# Editing a nanobody against a RelE/ParE family toxin

The target is a type II toxin-antitoxin system RelE/ParE family toxin from Rhodospirillales: MRITFSPAAQTDLEEIGDAIASDNPSRAISFIQEIRQHCDAIVTAPRAAPERNDLAPGLRMLVHGNYLIFYRILDREIRIERVLHGARNILALLG

The starting binder is a 121-residue nanobody: DVQLQESGGGSVQAGGSLTLSCTASGLTFSFNLMGWYRQAPGKERELIATILGTDIPSYKDSVQGRFIITRDNTGDNTKSTVTLQMNRLKPEDTAVYYCNTKDLLTGVQTWGQGTRVTVSS

Predicted complex (target, then binder):
Amino acid sequence: MRITFSPAAQTDLEEIGDAIASDNPSRAISFIQEIRQHCDAIVTAPRAAPERNDLAPGLRMLVHGNYLIFYRILDREIRIERVLHGARNILALLG
Amino acid sequence: DVQLQESGGGSVQAGGSLTLSCTASGLTFSFNLMGWYRQAPGKERELIATILGTDIPSYKDSVQGRFIITRDNTGDNTKSTVTLQMNRLKPEDTAVYYCNTKDLLTGVQTWGQGTRVTVSS
Repeated sequence: MRITFSPAAQTDLEEIGDAIASDNPSRAISFIQEIRQHCDAIVTAPRAAPERNDLAPGLRMLVHGNYLIFYRILDREIRIERVLHGARNILALLG
Repeated sequence: DVQLQESGGGSVQAGGSLTLSCTASGLTFSFNLMGWYRQAPGKERELIATILGTDIPSYKDSVQGRFIITRDNTGDNTKSTVTLQMNRLKPEDTAVYYCNTKDLLTGVQTWGQGTRVTVSS
């Protein structure tokens, strides 16, 4: 079972990294590594995070600091669908 | 298809309260964000509040602490009612208020027709 990132999630990570890197490039790198490591740990207990079927069928949500990591369990992969900053920044990210 | 219907607009004195409601249907297989925009005369439409699921709201600073967005899902999550409780209203809150949903995987948006709110001094 492997971890994959959707196109939207890849863009999310790039935007998060770019926002941090304007002030602290090495922290941008380490923070993205922390998120990726948290995502990698999903394979050890893929069903431990609560389902958020109110958002979409089969969607699960993890919390990483001020960020929300959304994923699905698919055949032979765990796909990260989005990585979003919590409530205070959703307006800036989405629209 | 997602369909939205708004209600609750009207006229109120400054300091008063209004509750807007938006009923959404056709949400099956959507990863969506619901929210409220407003457009004052001569200004651009602005996003003022969103809610993800039933428990993750976000607010523009100008309405933070005065407006409360809530969402209640029914019908196996195929229908939603989104409510905007607007308190301590000011004349600058006068606008047409629009309900919106955005699918977070596809980017597709659906807009309501708008409901007018007028706040008199």

The target site combines a loop (Arg52 to Leu59), strands bearing Leu68, Phe70, Arg72, Glu81 and Arg82, and a hydrophobic helix (Ile90 to Leu94). Numbering is sequential along each chain, without an antibody scheme. All structures and binding outcomes here are computed, and none has been tested experimentally. Each mutant is compared with the parent, the best binder so far.

## G53I and L104F

Together, G53I and L104F weaken predicted binding. In the parent, CDR2 Gly53 grazes target Arg52, Asp54 and Leu55, while the backbone of CDR3 Leu104 hydrogen-bonds to target Arg82. The mutant has no reliable pose. Either larger side chain could crowd the interface.

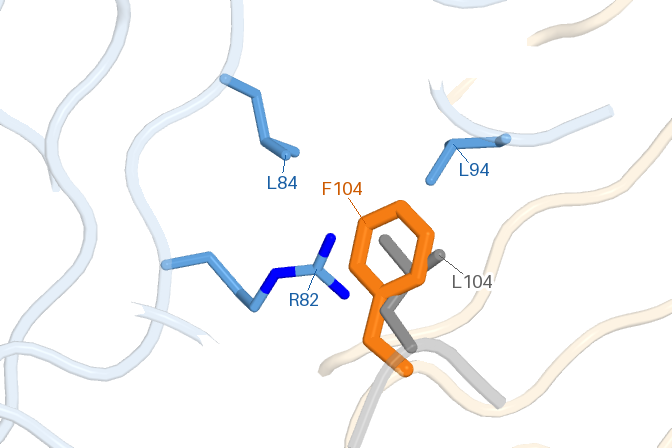
L104F overlaid on the parent's pose near target Arg82, Leu84 and Leu94, with the old side chain gray, the new orange and target residues blue. Each close-up shows one of several predicted models, with close polar atoms joined by dashes; the text counts only contacts that most of the models share.

## F29Y and F31P

Predicted binding, given F29Y and F31P, drops. In CDR1, Phe29 rests on target Pro57, and Phe31 nestles among target Leu55, Leu59, Phe70 and Arg82. The mutant cannot be placed with confidence. Losing the Phe31 ring is a plausible cause, though the edits are not separated.

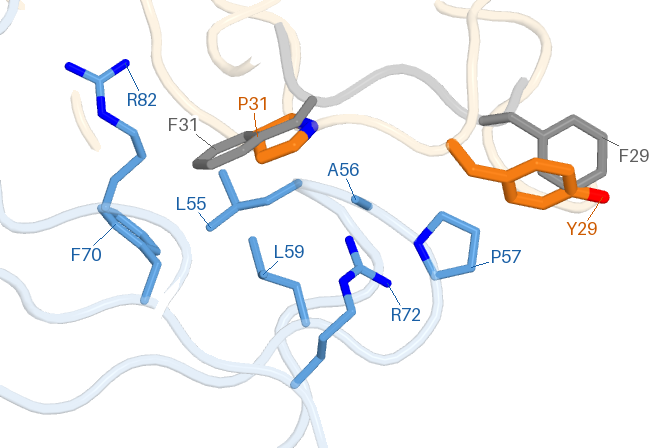
F31P and F29Y with target Leu55, Pro57, Leu59, Phe70 and Arg82.

## L33I and Y59M

With L33I and Y59M, modelled binding stays about where it was. CDR1 Ile33 keeps leucine's contacts with target Ile90 and Leu94 and adds Leu93. Met59, like the tyrosine, only brushes target Leu91. Binder Leu52 and Ile56 lose target Phe70 and Leu68 respectively, perhaps offsetting the gain. The parent stays.

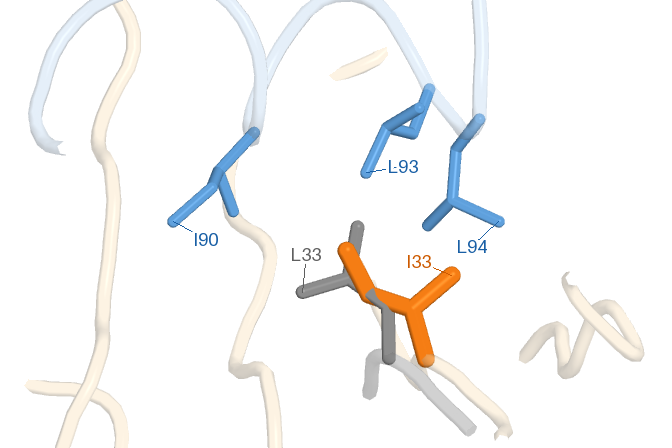
L33I beside target Ile90, Leu93 and Leu94.

## S58I and L104I

S58I with L104I weakens computed binding, leaving no dependable pose. The parent's CDR2 Ser58 touches target Ala87 and Leu91 and hydrogen-bonds to the Ala87 backbone, a bond isoleucine's side chain cannot make. Branching at 104 might also disturb the binder's backbone bond to target Arg82.

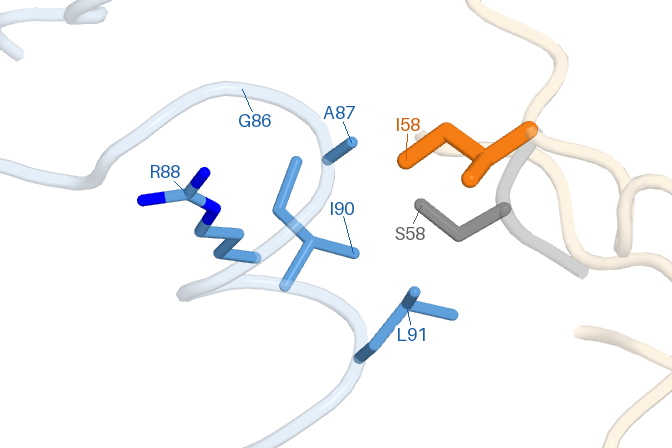
S58I near target Ala87, Arg88 and Leu91.

## D55L and Y59F

Under D55L and Y59F, expected binding falls, and the pose becomes uncertain. CDR2 Asp55 forms a salt bridge with target Arg52, despite lying near the like-charged target Asp54. Leucine cannot make that bridge, which seems a likelier cause than removing the hydroxyl from the peripheral Tyr59.

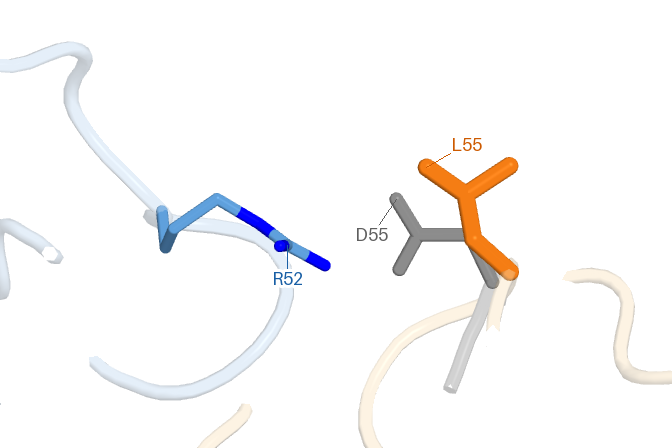
D55L overlaid on the parent's pose beside target Arg52.

## D55N and L105E

For D55N and L105E, predicted binding gets worse, with no convincing pose. Asparagine keeps aspartate's shape but lacks the charge that pairs with target Arg52. Glutamate replaces CDR3 Leu105, which lies against target Glu81, and could repel it. Either edit might be responsible.

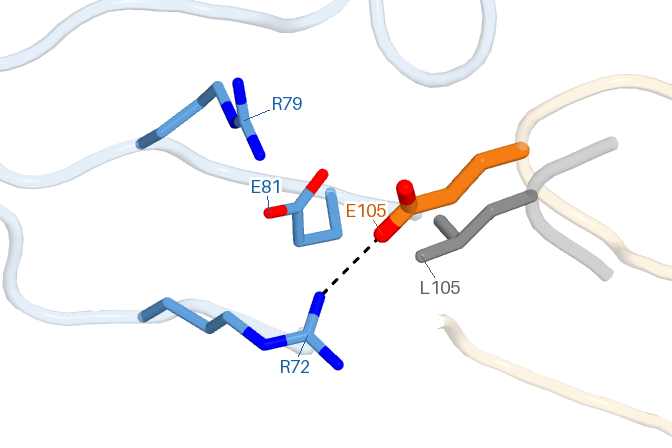
L105E near target Arg72, Arg79 and Glu81.

## F29R

F29R has little effect on predicted binding. Arginine leans on target Pro57 as phenylalanine does, suggesting that this contact needs no aromatic ring. The parent is retained.

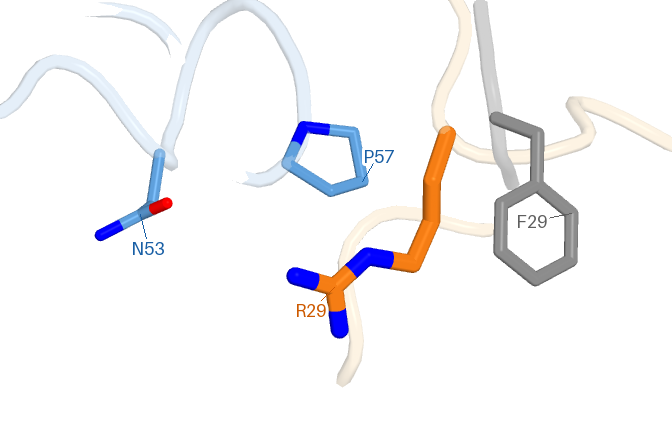
F29R with target Asn53 and Pro57.

## I56V

Modelled binding, given I56V, drops, and no trustworthy pose emerges. CDR2 Ile56 contacts target Leu68 in the parent. Valine is one carbon smaller and may not reach this hydrophobic neighbor.

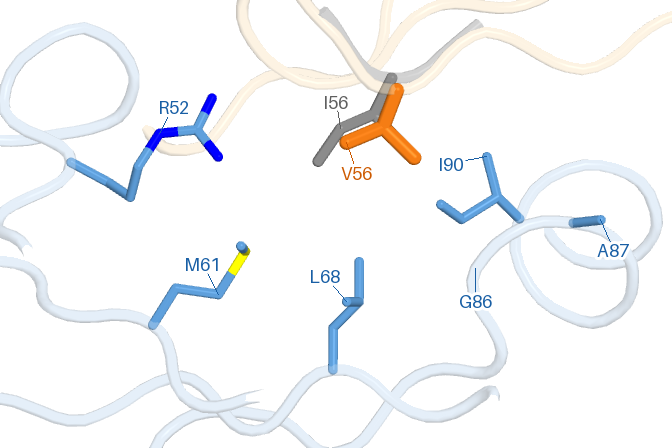
I56V near target Met61, Leu68 and Ile90.

## F31Y

With F31Y, computed binding gets worse, and the binder's placement is unresolved. The only addition is a hydroxyl, which probably lacks room or a polar partner where the ring meets target Leu55, Leu59 and Phe70.

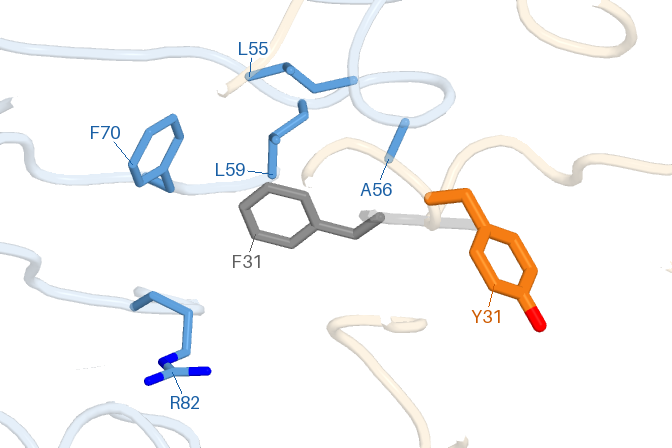
F31Y overlaid on the parent's pose among target Leu55, Leu59, Phe70 and Arg82.

## S30R and I56L

S30R with I56L improves predicted binding. CDR1 Ser30 only skims target Leu55 and Ala56, whereas Arg30 bonds backbone to backbone with Leu55, as does binder Phe31 in the shifted pose. Leu56 preserves the contact with target Leu68, and Phe29 gains target Ala56, though binder Leu33, Leu52 and Ser58 each lose a contact. The new backbone pairing may explain the gain, but neither edit is isolated. Both enter the parent.

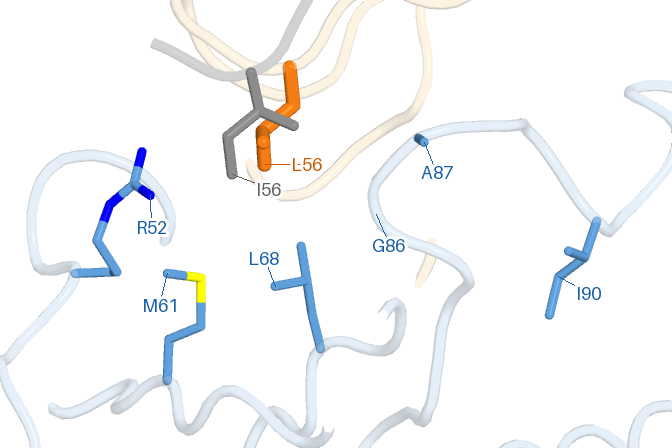
I56L near target Met61, Leu68 and Ile90.

## T50H

Given T50H, expected binding declines, without a credible pose. CDR2 Thr50 lightly touches target Asn89, just before the helix, and an imidazole ring may be too bulky there.

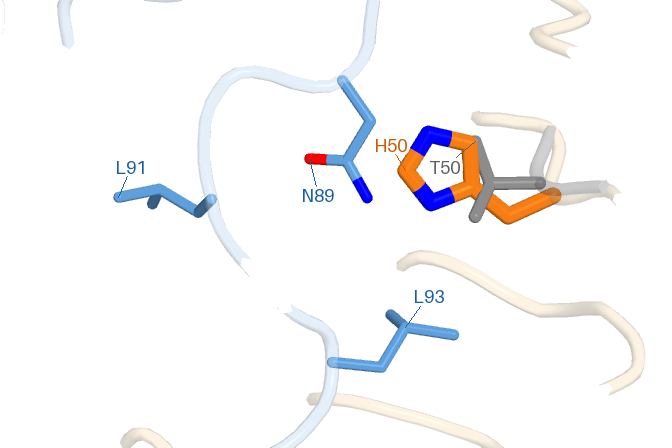
T50H overlaid on the parent's pose near target Asn89, Leu91 and Leu93.

## D55I and P57K

With D55I and P57K, predicted binding gets much worse, and no pose is secure. Isoleucine again removes the charge facing target Arg52. Binder Pro57 scarcely meets target Ala87, but replacing it could loosen CDR2.

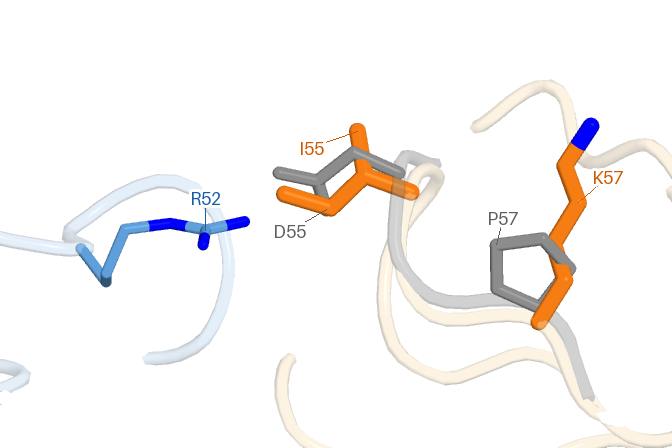
D55I and P57K overlaid on the parent's pose beside target Arg52.

## R30K and S58D

R30K and S58D weaken modelled binding. Asp58 makes more contact than the parent's serine, touching target Arg88 and Leu91 and hydrogen-bonding to the backbone of Asn89, Ile90 and Leu91. The pose shifts, however: Lys30 loses the backbone bond to target Leu55, Leu56 leaves target Leu68, and Asp55 approaches target Asp54. These costs apparently outweigh the new bonds and the packing regained by binder Leu33 and Leu52.

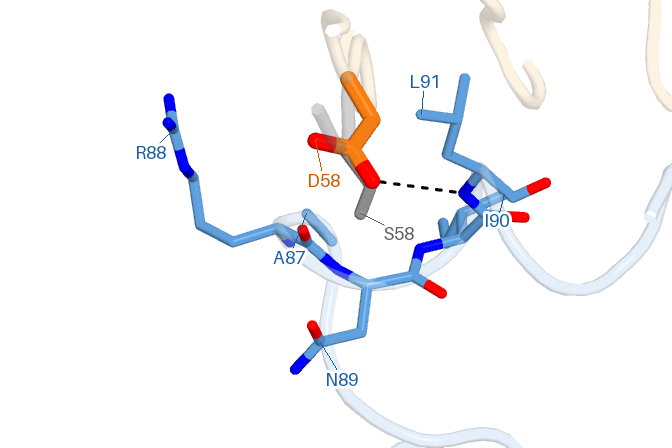
S58D beside target Arg88, Asn89, Ile90 and Leu91.

## F29L and L33I

Computed binding, given F29L and L33I, drops. Leu29 keeps target Pro57 but loses Ala56, while Ile33 trades target Leu93 for Ile90 and Leu94. The binder shifts, and its Thr54 gains hydrogen bonds to target Asp54, but Arg30 and Phe31 both lose their backbone bonds to target Leu55. Since L33I appeared earlier in a neutral pair, the lost pairing may matter more than isoleucine itself.

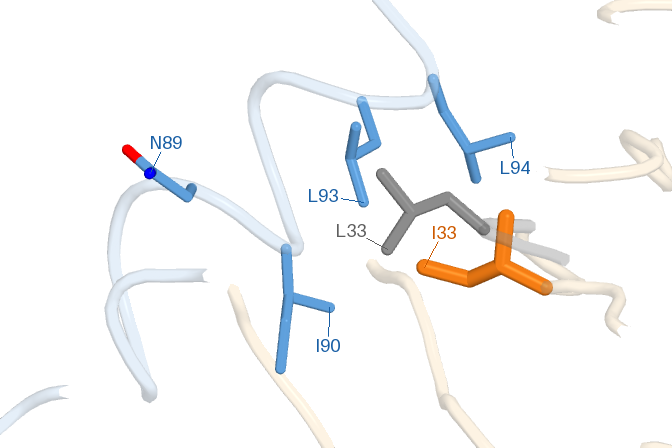
L33I near target Ile90, Leu93 and Leu94.

## L104F

With L104F alone, predicted binding gets far worse, and the pose is indeterminate. The parent's Leu104 both lies against target Arg82 and bonds to it through the backbone. A rigid ring probably fits this space poorly, which could also explain the earlier result alongside G53I.

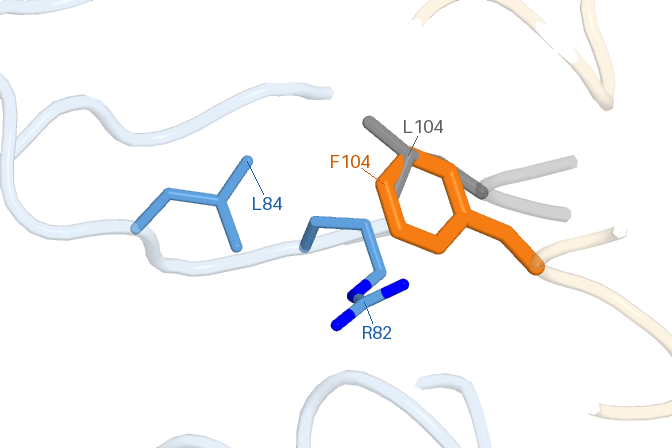
L104F overlaid on the parent's pose beside target Arg82 and Leu84.

## L33D

L33D weakens expected binding. Leu33 rests against target Leu93, whereas Asp33 makes no lasting contact and the binder adopts a different pose. A carboxylate is presumably costly to bury against this hydrophobic helix.

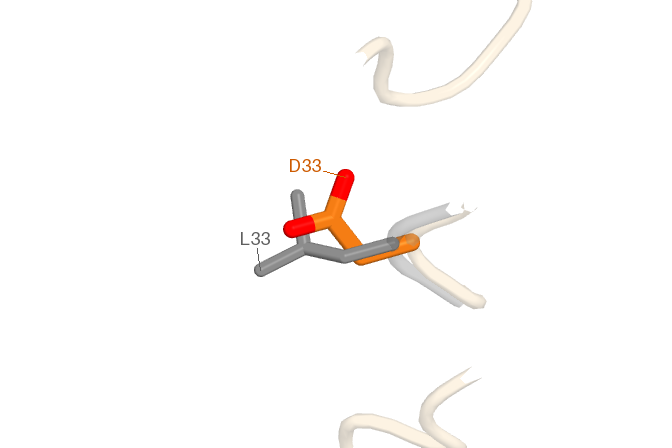
L33D with the old binder overlaid on the new pose, where no target residue is close enough to draw.

## L105F

Predicted binding, given L105F, rises. Leucine contacts only target Glu81, but phenylalanine also reaches Ala56 and Arg72. The broad ring seems to bridge loop and strands, and its face suits an arginine neighbor. As the pose shifts, binder Leu33 gains target Ile90 and Thr50 gains target Leu91. L105F joins the parent.

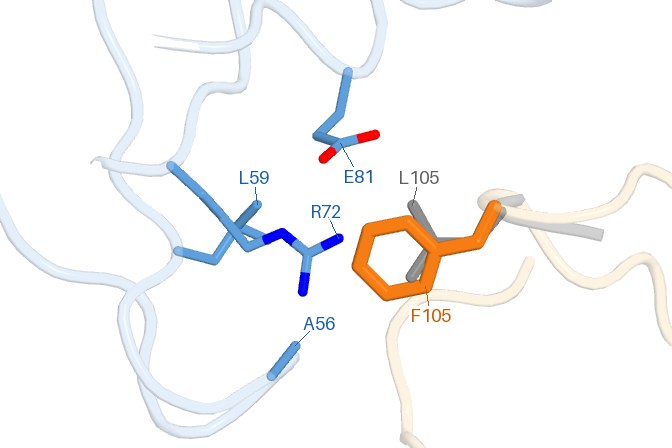
L105F among target Ala56, Leu59, Arg72 and Glu81.

## F29H and S58A

With F29H and S58A, modelled binding gets better. His29 keeps target Ala56 but releases Pro57. Ala58 gives up serine's hydrogen bonds to the target's Ala87 and Arg88 backbone and merely grazes Leu91. Binder Arg30 gains packing with target Leu55 and Leu33 with target Leu93, while Thr50 loses target Leu91. These contacts do not clearly explain the improvement. Both edits are carried forward.

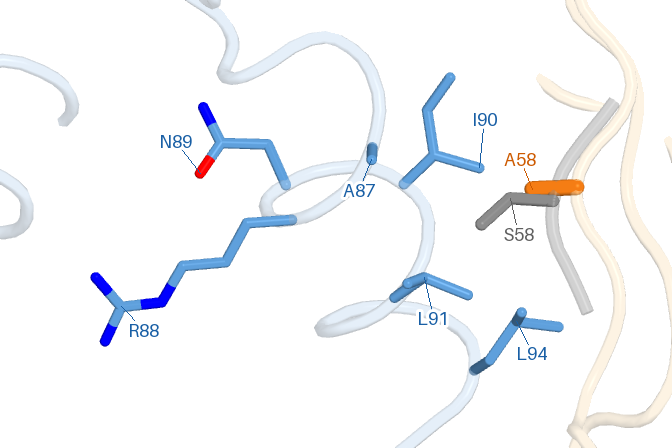
S58A near target Ala87, Arg88 and Leu91.

## H29G and V108A

H29G with V108A weakens predicted binding. Neither residue at CDR3 position 108 holds a target contact. Gly29 loses target Ala56 and only skirts Pro57. Binder Phe31 gains target Ala56 and Phe105 gains target Leu59, but Arg30 and Phe31 lose their backbone bonds to target Leu55. Glycine's flexibility may unsettle CDR1.

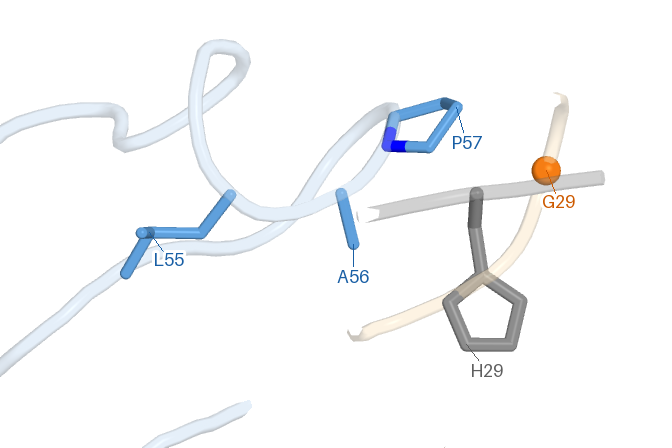
H29G near target Leu55, Ala56 and Pro57.

## What this target wants

The best design carries F29H, S30R, I56L, S58A and L105F. It is predicted to bind far better than the start, with moderate confidence in its interface: DVQLQESGGGSVQAGGSLTLSCTASGLTHRFNLMGWYRQAPGKERELIATILGTDLPAYKDSVQGRFIITRDNTGDNTKSTVTLQMNRLKPEDTAVYYCNTKDLFTGVQTWGQGTRVTVSS

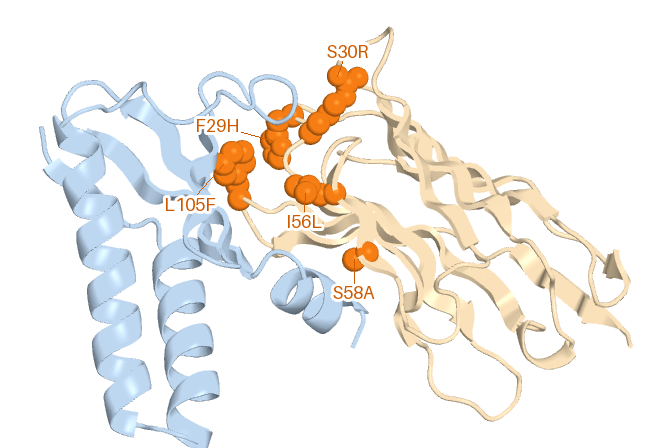
The final complex, with the target pale blue, the binder pale orange and the changed side chains as orange spheres.

The predictions favor a CDR1 that pairs with the backbone of target Leu55 through Arg30 and Phe31, with an unmodified phenyl ring among target Leu55, Leu59, Phe70 and Arg82. Position 29 accepts varied side chains, though glycine is suspect. In CDR2, they favor Leu52 against target Leu55 and Phe70, Asp55 opposite target Arg52, leucine or isoleucine at 56, and a small, uncharged residue at 58. The evidence at 55 and 58 comes only from paired edits.

In CDR3, the preferred arrangement is leucine at 104, bonded to target Arg82, and phenylalanine at 105, spanning target Ala56, Arg72 and Glu81. The target helix takes nonpolar packing, with binder Leu33 and Lys102 on Leu93, and binder Leu47 and Thr50 on Leu94. The single edits argue against tyrosine at 31, aspartate at 33, histidine at 50, valine at 56 and, above all, phenylalanine at 104.